The target was actin-related protein 2/3 complex subunit 5 from Saccharomycetales.

Target sequence: MEDWRRIDIDAYDPDRGLTEEDLRPAAAPVTSQEVSTKAQQVRTLSGRGSFGDSLAYALTDPPYGADEGSKALYLSSVLEALQGVKQSEIPEVVKSLDRDQQDALIKVIYRGMETKDGQKQGGLLLSWFDKTIEVTGNGPIVRYMSDKRVL

Starting nanobody, numbered sequentially along the chain: QVQLVESGGGLVQPGGSLRLSCAASGFIIEAYSMGWFRQDPGKEREFVAALNAGSGSTAYADSVKGRFTISRDNAKNTLYLQMNNPKPEDTAVYYCARSNRSRGIYTAEEYNYWGQGTQVTVSS

Backbone model:
Amino acid sequence: MEDWRRIDIDAYDPDRGLTEEDLRPAAAPVTSQEVSTKAQQVRTLSGRGSFGDSLAYALTDPPYGADEGSKALYLSSVLEALQGVKQSEIPEVVKSLDRDQQDALIKVIYRGMETKDGQKQGGLLLSWFDKTIEVTGNGPIVRYMSDKRVL
Amino acid sequence: QVQLVESGGGLVQPGGSLRLSCAASGFIIEAYSMGWFRQDPGKEREFVAALNAGSGSTAYADSVKGRFTISRDNAKNTLYLQMNNPKPEDTAVYYCARSNRSRGIYTAEEYNYWGQGTQVTVSS
Repeated sequence: MEDWRRIDIDAYDPDRGLTEEDLRPAAAPVTSQEVSTKAQQVRTLSGRGSFGDSLAYALTDPPYGADEGSKALYLSSVLEALQGVKQSEIPEVVKSLDRDQQDALIKVIYRGMETKDGQKQGGLLLSWFDKTIEVTGNGPIVRYMSDKRVL
Repeated sequence: QVQLVESGGGLVQPGGSLRLSCAASGFIIEAYSMGWFRQDPGKEREFVAALNAGSGSTAYADSVKGRFTISRDNAKNTLYLQMNNPKPEDTAVYYCARSNRSRGIYTAEEYNYWGQGTQVTVSS
């Protein structure tokens, strides 16, 4: 490991007119085909009755850099997986997710509440929200408020 | 019930090849980060290779790069380690492991589930 007491000057830019946006990583570009493939795999795993594993897969590397149509396709596949988990099993599924996946889950829940299809299932989304926060506490919500990546 | 069962270990000649398998049950292997570790008697477990959840991107210890290949067969729910051109220093018990973390994990402390191990002996 390098000597961490050296000053990291990479955060320093004396000559640039860079904006905050330029200094933060942009979401990696994701093609419509890549998102379609991911959404199809989510549905395949859900079709096997492996909804917890389907969610683990879906919430790994969400397609933040995709176009809006592709994000909608992705969101639809995740909402279907959420429907498949029995209410009594939600806490166990959430506990099986890591912090990054739990943060992505919160984004899916909030985004779903904004869409017409998700609003038809408002009770489901609220149940997932309540049980997720019961497991995680407020951390994912706090991180959601400051995270620039959006679904 | 999460279970990992390694197989395929044994005696191999230097310059030969050996394929290790890790049959996974109780979970879908594609959904999780998976790894291979190895351990000599009296030493701590050493990272060998990892395969990330979903994308399947890989990482290798420097000592095995170019010789070993980690892969998975999602239909068989099985992880593999192809060991080409093994050397006597590759002699160890090899362990298959699963992490709950969604990103590549290169230390044993980040893995939650372990197999029983399979012995690989490379004759000198």

All structures and changes in binding were computed, not measured in the laboratory.

In the first round, the binder mutation A53P in CDR2 was predicted to improve binding. The alanine had only grazed target T60, whereas the proline packed against target Y57. The binder shifted, bringing its I28 against target R48, while its E30 gained packing on target L45 and a salt bridge to R48. Proline's compact, rigid ring may have suited the aromatic surface, and the mutation was kept.

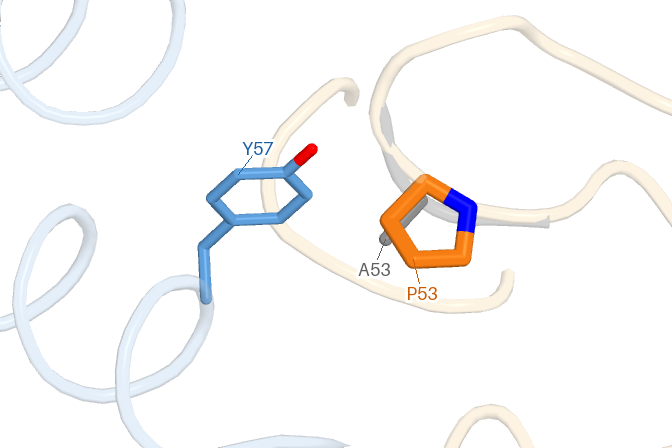
Binder mutation A53P beside target Y57, with the old side chain gray, the new one orange and target residues blue. Throughout, dashed lines are the polar contacts of just the one model drawn; the description keeps to bonds found in a majority of the models.

The next round, I105S in CDR3, was inferior by the score. The isoleucine had made no consistent contact, while the serine lay against target W4 in a shifted pose that also paired binder R103 with target D61. These gains did not explain the decline, and I105 was retained.

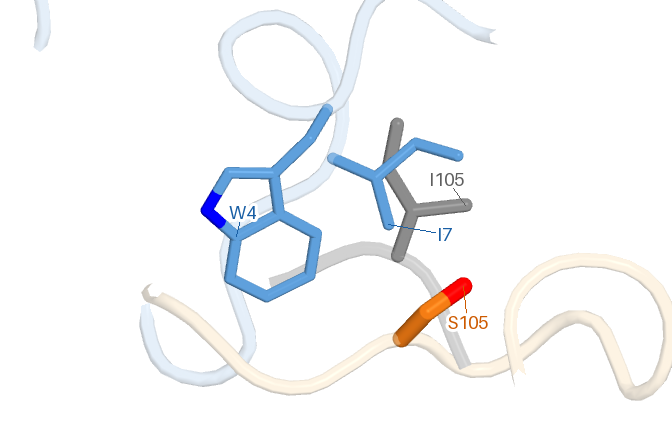
Binder mutation I105S with target W4 and I7.

Y32D in CDR1 was predicted to impair binding severely. The tyrosine had hydrogen-bonded to target D53 and packed against both D53 and A56; with aspartate, the binder could not be placed reliably. The mutation removed the ring and put a negative charge near an acidic partner, and either could have been responsible.

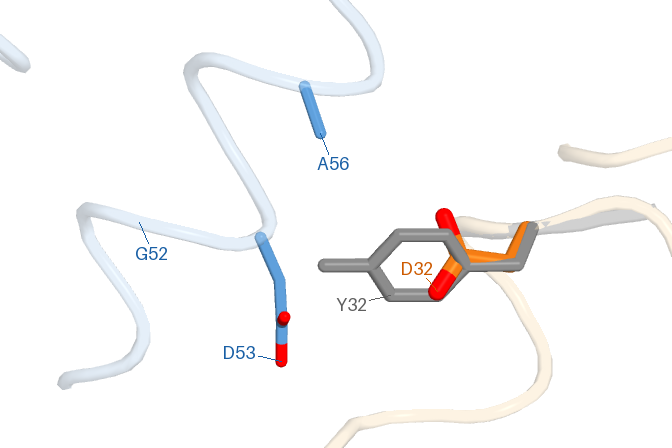
Binder mutation Y32D with target G52, D53 and A56.

G104R in CDR3 was far superior by the score. Neither residue touched the target consistently, but nearby binder residues gained hydrogen bonds: N100 to target Q101 and, through its backbone, to T60, and S102 to target D61. The effect was probably indirect, perhaps through a less flexible loop or added positive charge near an acidic surface. R104 joined P53 in the best design so far.

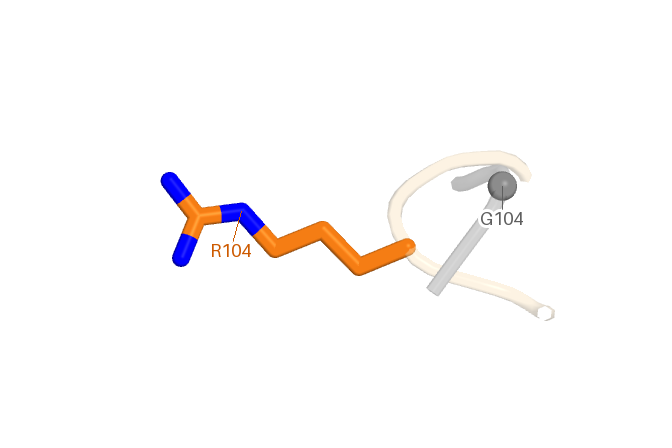
Binder mutation G104R, with no target residue close enough to be drawn.

With I28S in CDR1, predicted binding fell sharply. The isoleucine had packed against target L45, R48 and S50. Serine preserved the backbone hydrogen bond to target D53 and added packing and another hydrogen bond there, but gave up the other three contacts. As the pose moved, binder S102 met target T60, while A31 lost target L45 and N100 lost its bonds to target S96 and Q101. In this background, the wider rearrangement may have mattered as much as the smaller side chain.

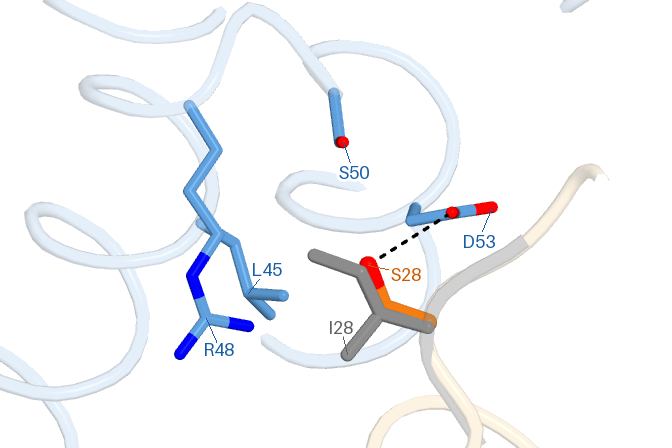
Binder mutation I28S with target L45, R48, S50 and D53.

S55V in CDR2 also proved far inferior by the score. The serine had had no steady partner, and valine merely brushed target T37. The pose changed, however, separating binder A31 from target L45 and breaking the bonds from binder N100 to target T60 and Q101. A branched, nonpolar side chain may have suited this loop poorly.

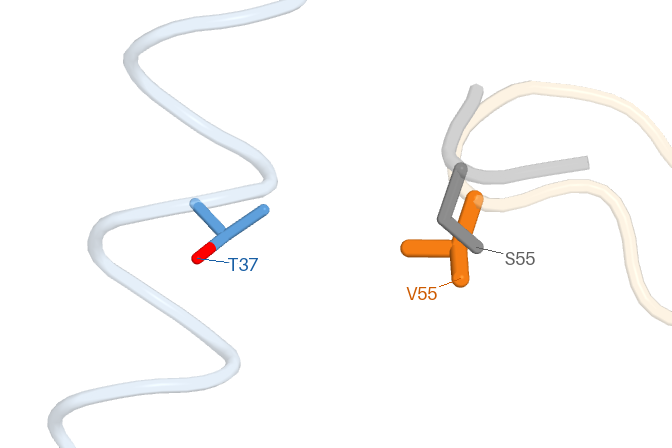
Binder mutation S55V with target T37.

Together, F27D and E30D in CDR1 and S102T in CDR3 were predicted to impair binding greatly, and no credible pose emerged. Binder F27 had lightly touched target D53, and S102 had hydrogen-bonded to target D61. Binder E30 had engaged target Q41, L45 and R48, which a shorter aspartate might struggle to reach, but no single mutation could be blamed.

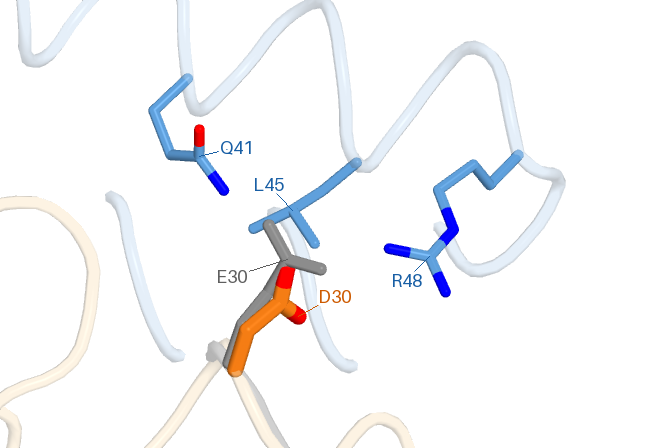
Binder mutation E30D with target Q41, L45 and R48.

By the score, P53W was far inferior. Proline's packing against target Y57 gave way to an uncertain pose. Since proline had outperformed both alanine and tryptophan, the site seemed to favor a compact ring, with tryptophan probably too bulky.

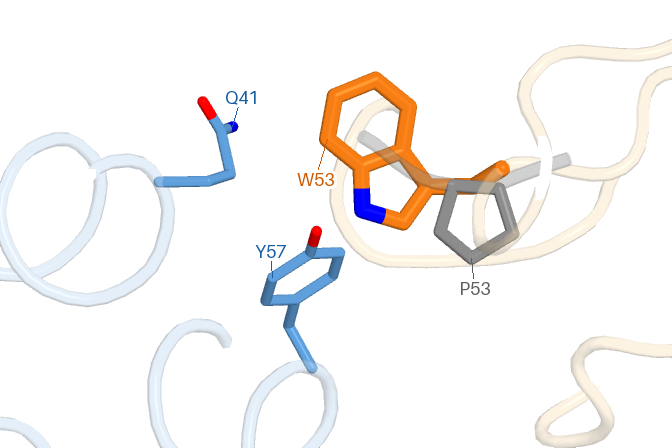
Binder mutation P53W with target Q41 and Y57.

A large predicted loss of binding followed the combination of Y32L in CDR1 with S102R and R103A in CDR3. Binder Y32 had hydrogen-bonded to target D53, while S102 had made a hydrogen bond and R103 a salt bridge to target D61. The variant had no dependable pose. Leucine and alanine could not supply those polar side-chain interactions, although the individual effects remained unresolved.

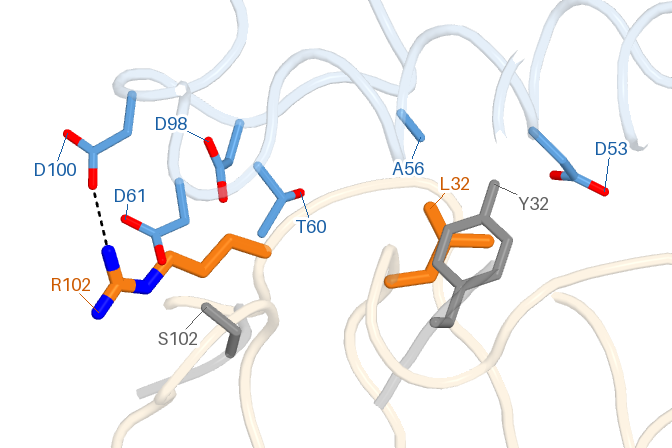
Binder mutations Y32L and S102R with target D53, A56, T60, D61, D98 and D100.

I28S, this time accompanied by T107R and E110V in CDR3, was predicted to improve binding. Serine again gave up packing on target L45 and R48, but now hydrogen-bonded to both S50 and D53. Binder positions 107 and 110 had no stable contacts before or after. In the shifted pose, binder N52 and S55 formed hydrogen bonds to target E21, while A31 lost target L45 and S102 lost target D61. Because I28S alone had fared badly, one or both CDR3 mutations presumably made the difference, perhaps by making the binder more positive toward an acidic target. All three were carried forward.

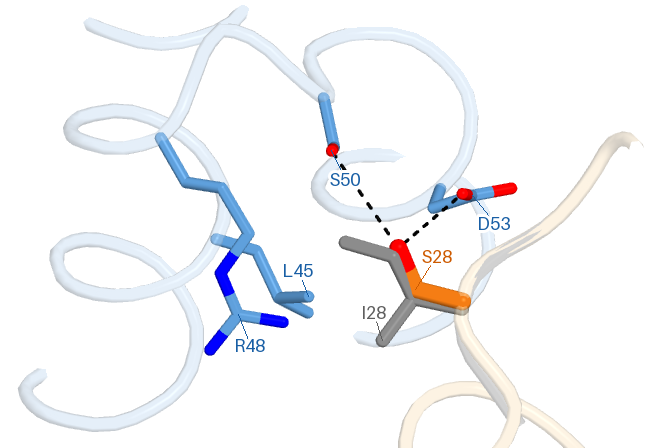
Binder mutation I28S with target L45, R48, S50 and D53.

S28D left predicted binding essentially unchanged. Aspartate kept the hydrogen bond to target S50 and the backbone bond to D53, adding a salt bridge to R48 and packing on L45. Binder A31 regained target L45, but E30 lost it, and contacts from binder N52 and S55 to target E21 were lost. Gains and losses apparently balanced, and S28 stayed.

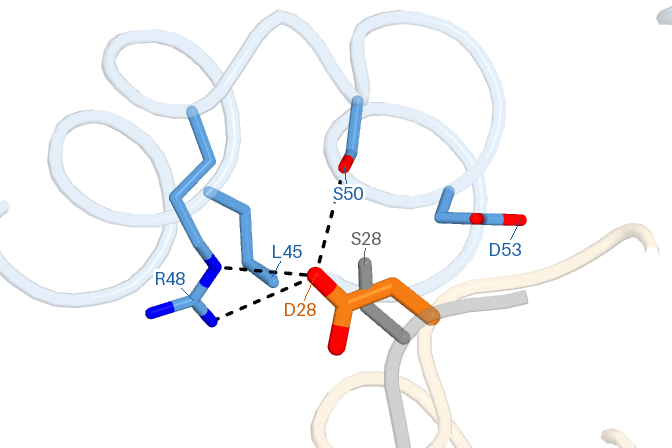
Binder mutation S28D with target L45, R48, S50 and D53.

R107K was about equal to the best design so far by the score. Unlike arginine, lysine formed a salt bridge to target D8, and binder S102 recovered its bond to target D61. The tie was consistent with positive charge mattering more here than a particular contact, and R107 remained.

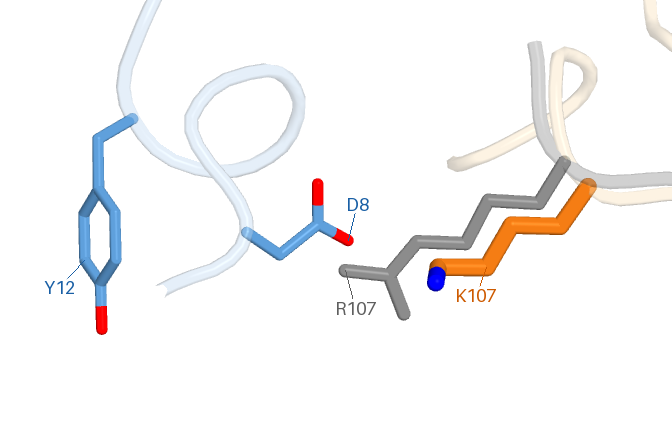
Binder mutation R107K with target D8 and Y12.

F27R was predicted to impair binding substantially. Where phenylalanine had hardly reached target D53, arginine formed a salt bridge to it, packed on G52, A56 and S96, and hydrogen-bonded to S96. The pose shifted, and binder N100 and S102 gained bonds to target D98 and D61, respectively. However, binder S28 lost a hydrogen bond to target D53, and Y32 lost both its bond and its packing there. Arginine seemed to displace more valuable partners of D53, and phenylalanine may also have supported the shape of CDR1.

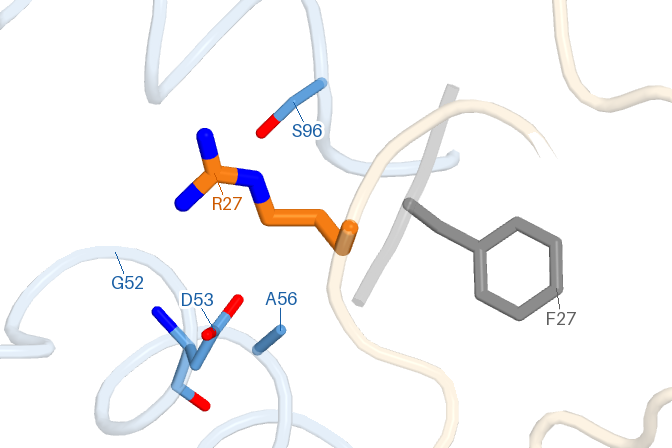
Binder mutation F27R with target G52, D53, A56 and S96.

Y106D in CDR3 made little difference to the score and was not adopted. Tyrosine had packed on target L18, whereas aspartate found no regular partner, and a shift in pose parted binder N52 and S55 from target E21. These contacts therefore appeared dispensable.

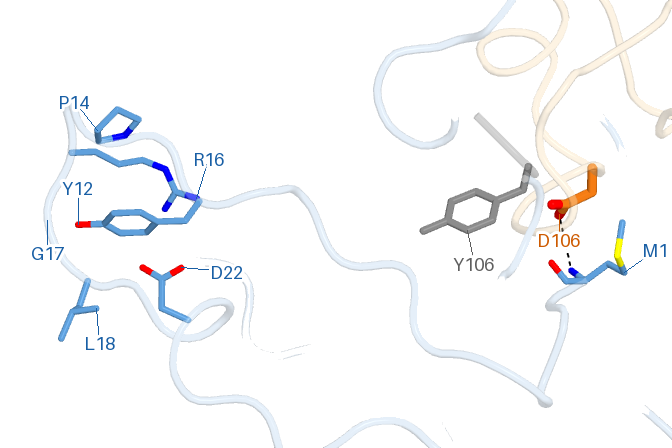
Binder mutation Y106D with target M1, Y12, P14, R16, G17, L18 and D22.

N52D in CDR2 was inferior by the score. Asparagine had packed against and hydrogen-bonded to target E21, but aspartate made no lasting contact. The binder moved, its S55 and R103 losing bonds to target E21 and its A59 leaving target G17. Since the asparagine's contacts had been lost harmlessly in other rounds, repulsion between the new carboxylate and E21 was a likelier cause.

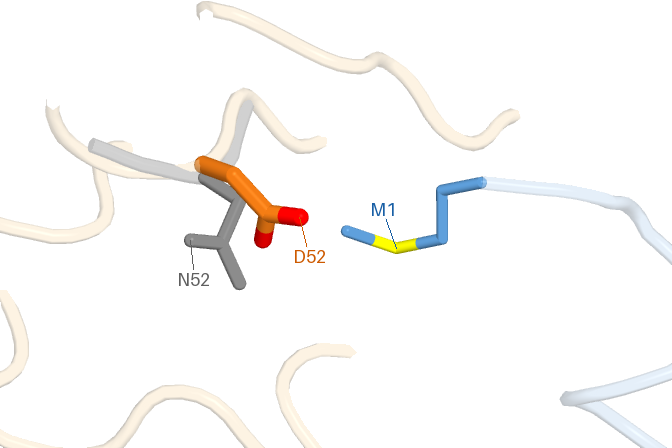
Binder mutation N52D with target M1.

The reversion S28I had no appreciable effect on predicted binding. Isoleucine exchanged serine's side-chain hydrogen bonds for packing across target L45, R48, S50 and D53, keeping the backbone bond to D53. With R107 and V110 present, position 28 thus accepted serine, aspartate or isoleucine, suggesting that I28S had contributed little to the combined gain. S28 was left in place.

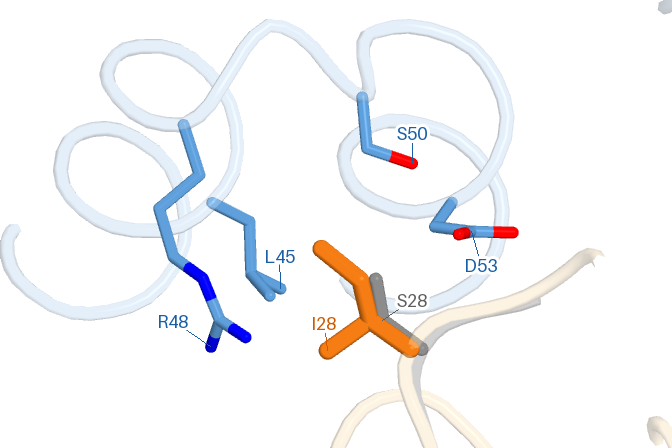
Binder mutation S28I with target L45, R48, S50 and D53.

S57I in CDR2 was likewise neutral by the score and was not kept. Serine's hydrogen bond to target E21 disappeared, and isoleucine made no consistent contact. Binder N52 lost its packing and S55 its bond to target E21, while A59 left target G17, again suggesting that this edge of the interface contributed little.

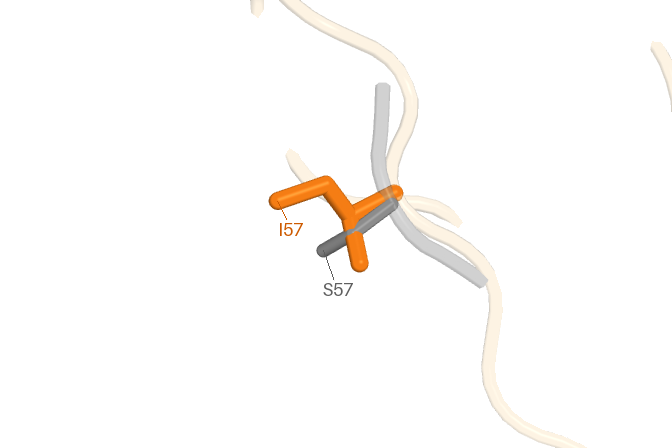
Binder mutation S57I, with no target residue close enough to be drawn.

The best design overall carried I28S, A53P, G104R, T107R and E110V. It was far superior to the starting nanobody by the score, and its interface was predicted with confidence.

Final sequence: QVQLVESGGGLVQPGGSLRLSCAASGFSIEAYSMGWFRQDPGKEREFVAALNPGSGSTAYADSVKGRFTISRDNAKNTLYLQMNNPKPEDTAVYYCARSNRSRRIYRAEVYNYWGQGTQVTVSS

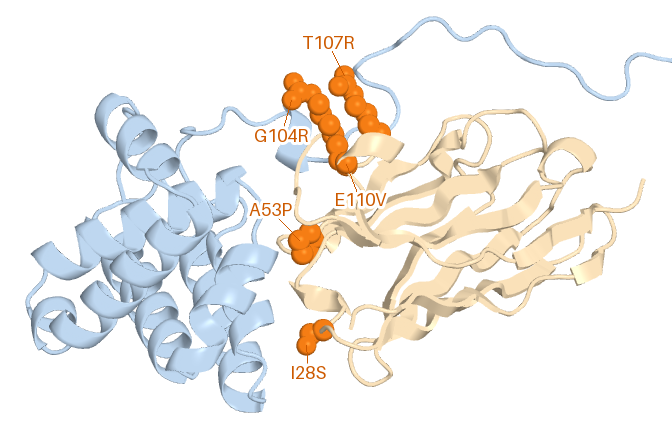
The final complex, with the target pale blue, the binder pale orange and side chains that differ from the start shown as orange spheres.

The predictions favored a binder centered on the target's helical surface around R48, D53, A56 and Y57. On the binder, this meant a tyrosine at 32 to pack and hydrogen-bond at target D53, a compact proline at 53 against target Y57, and phenylalanine retained at 27. Position 28 kept its backbone bond to target D53 with every side chain tried, but was shown to tolerate serine only alongside R107 and V110. Binder E30 paired with target R48, R103 with target D61, and N100 with target S96 and Q101, although none was tested alone.

The predictions also favored a more positive CDR3, with arginine at 104 and either arginine or lysine at 107, even without direct side-chain contacts. Binder S57 and Y106 were replaceable, whereas I105 was preferred to serine and S55 to valine. The changes to avoid were acidic residues at binder positions 32 and 52, near target D53 and E21, a bulky side chain at 53, and an arginine at 27 that gained contacts at the expense of Y32.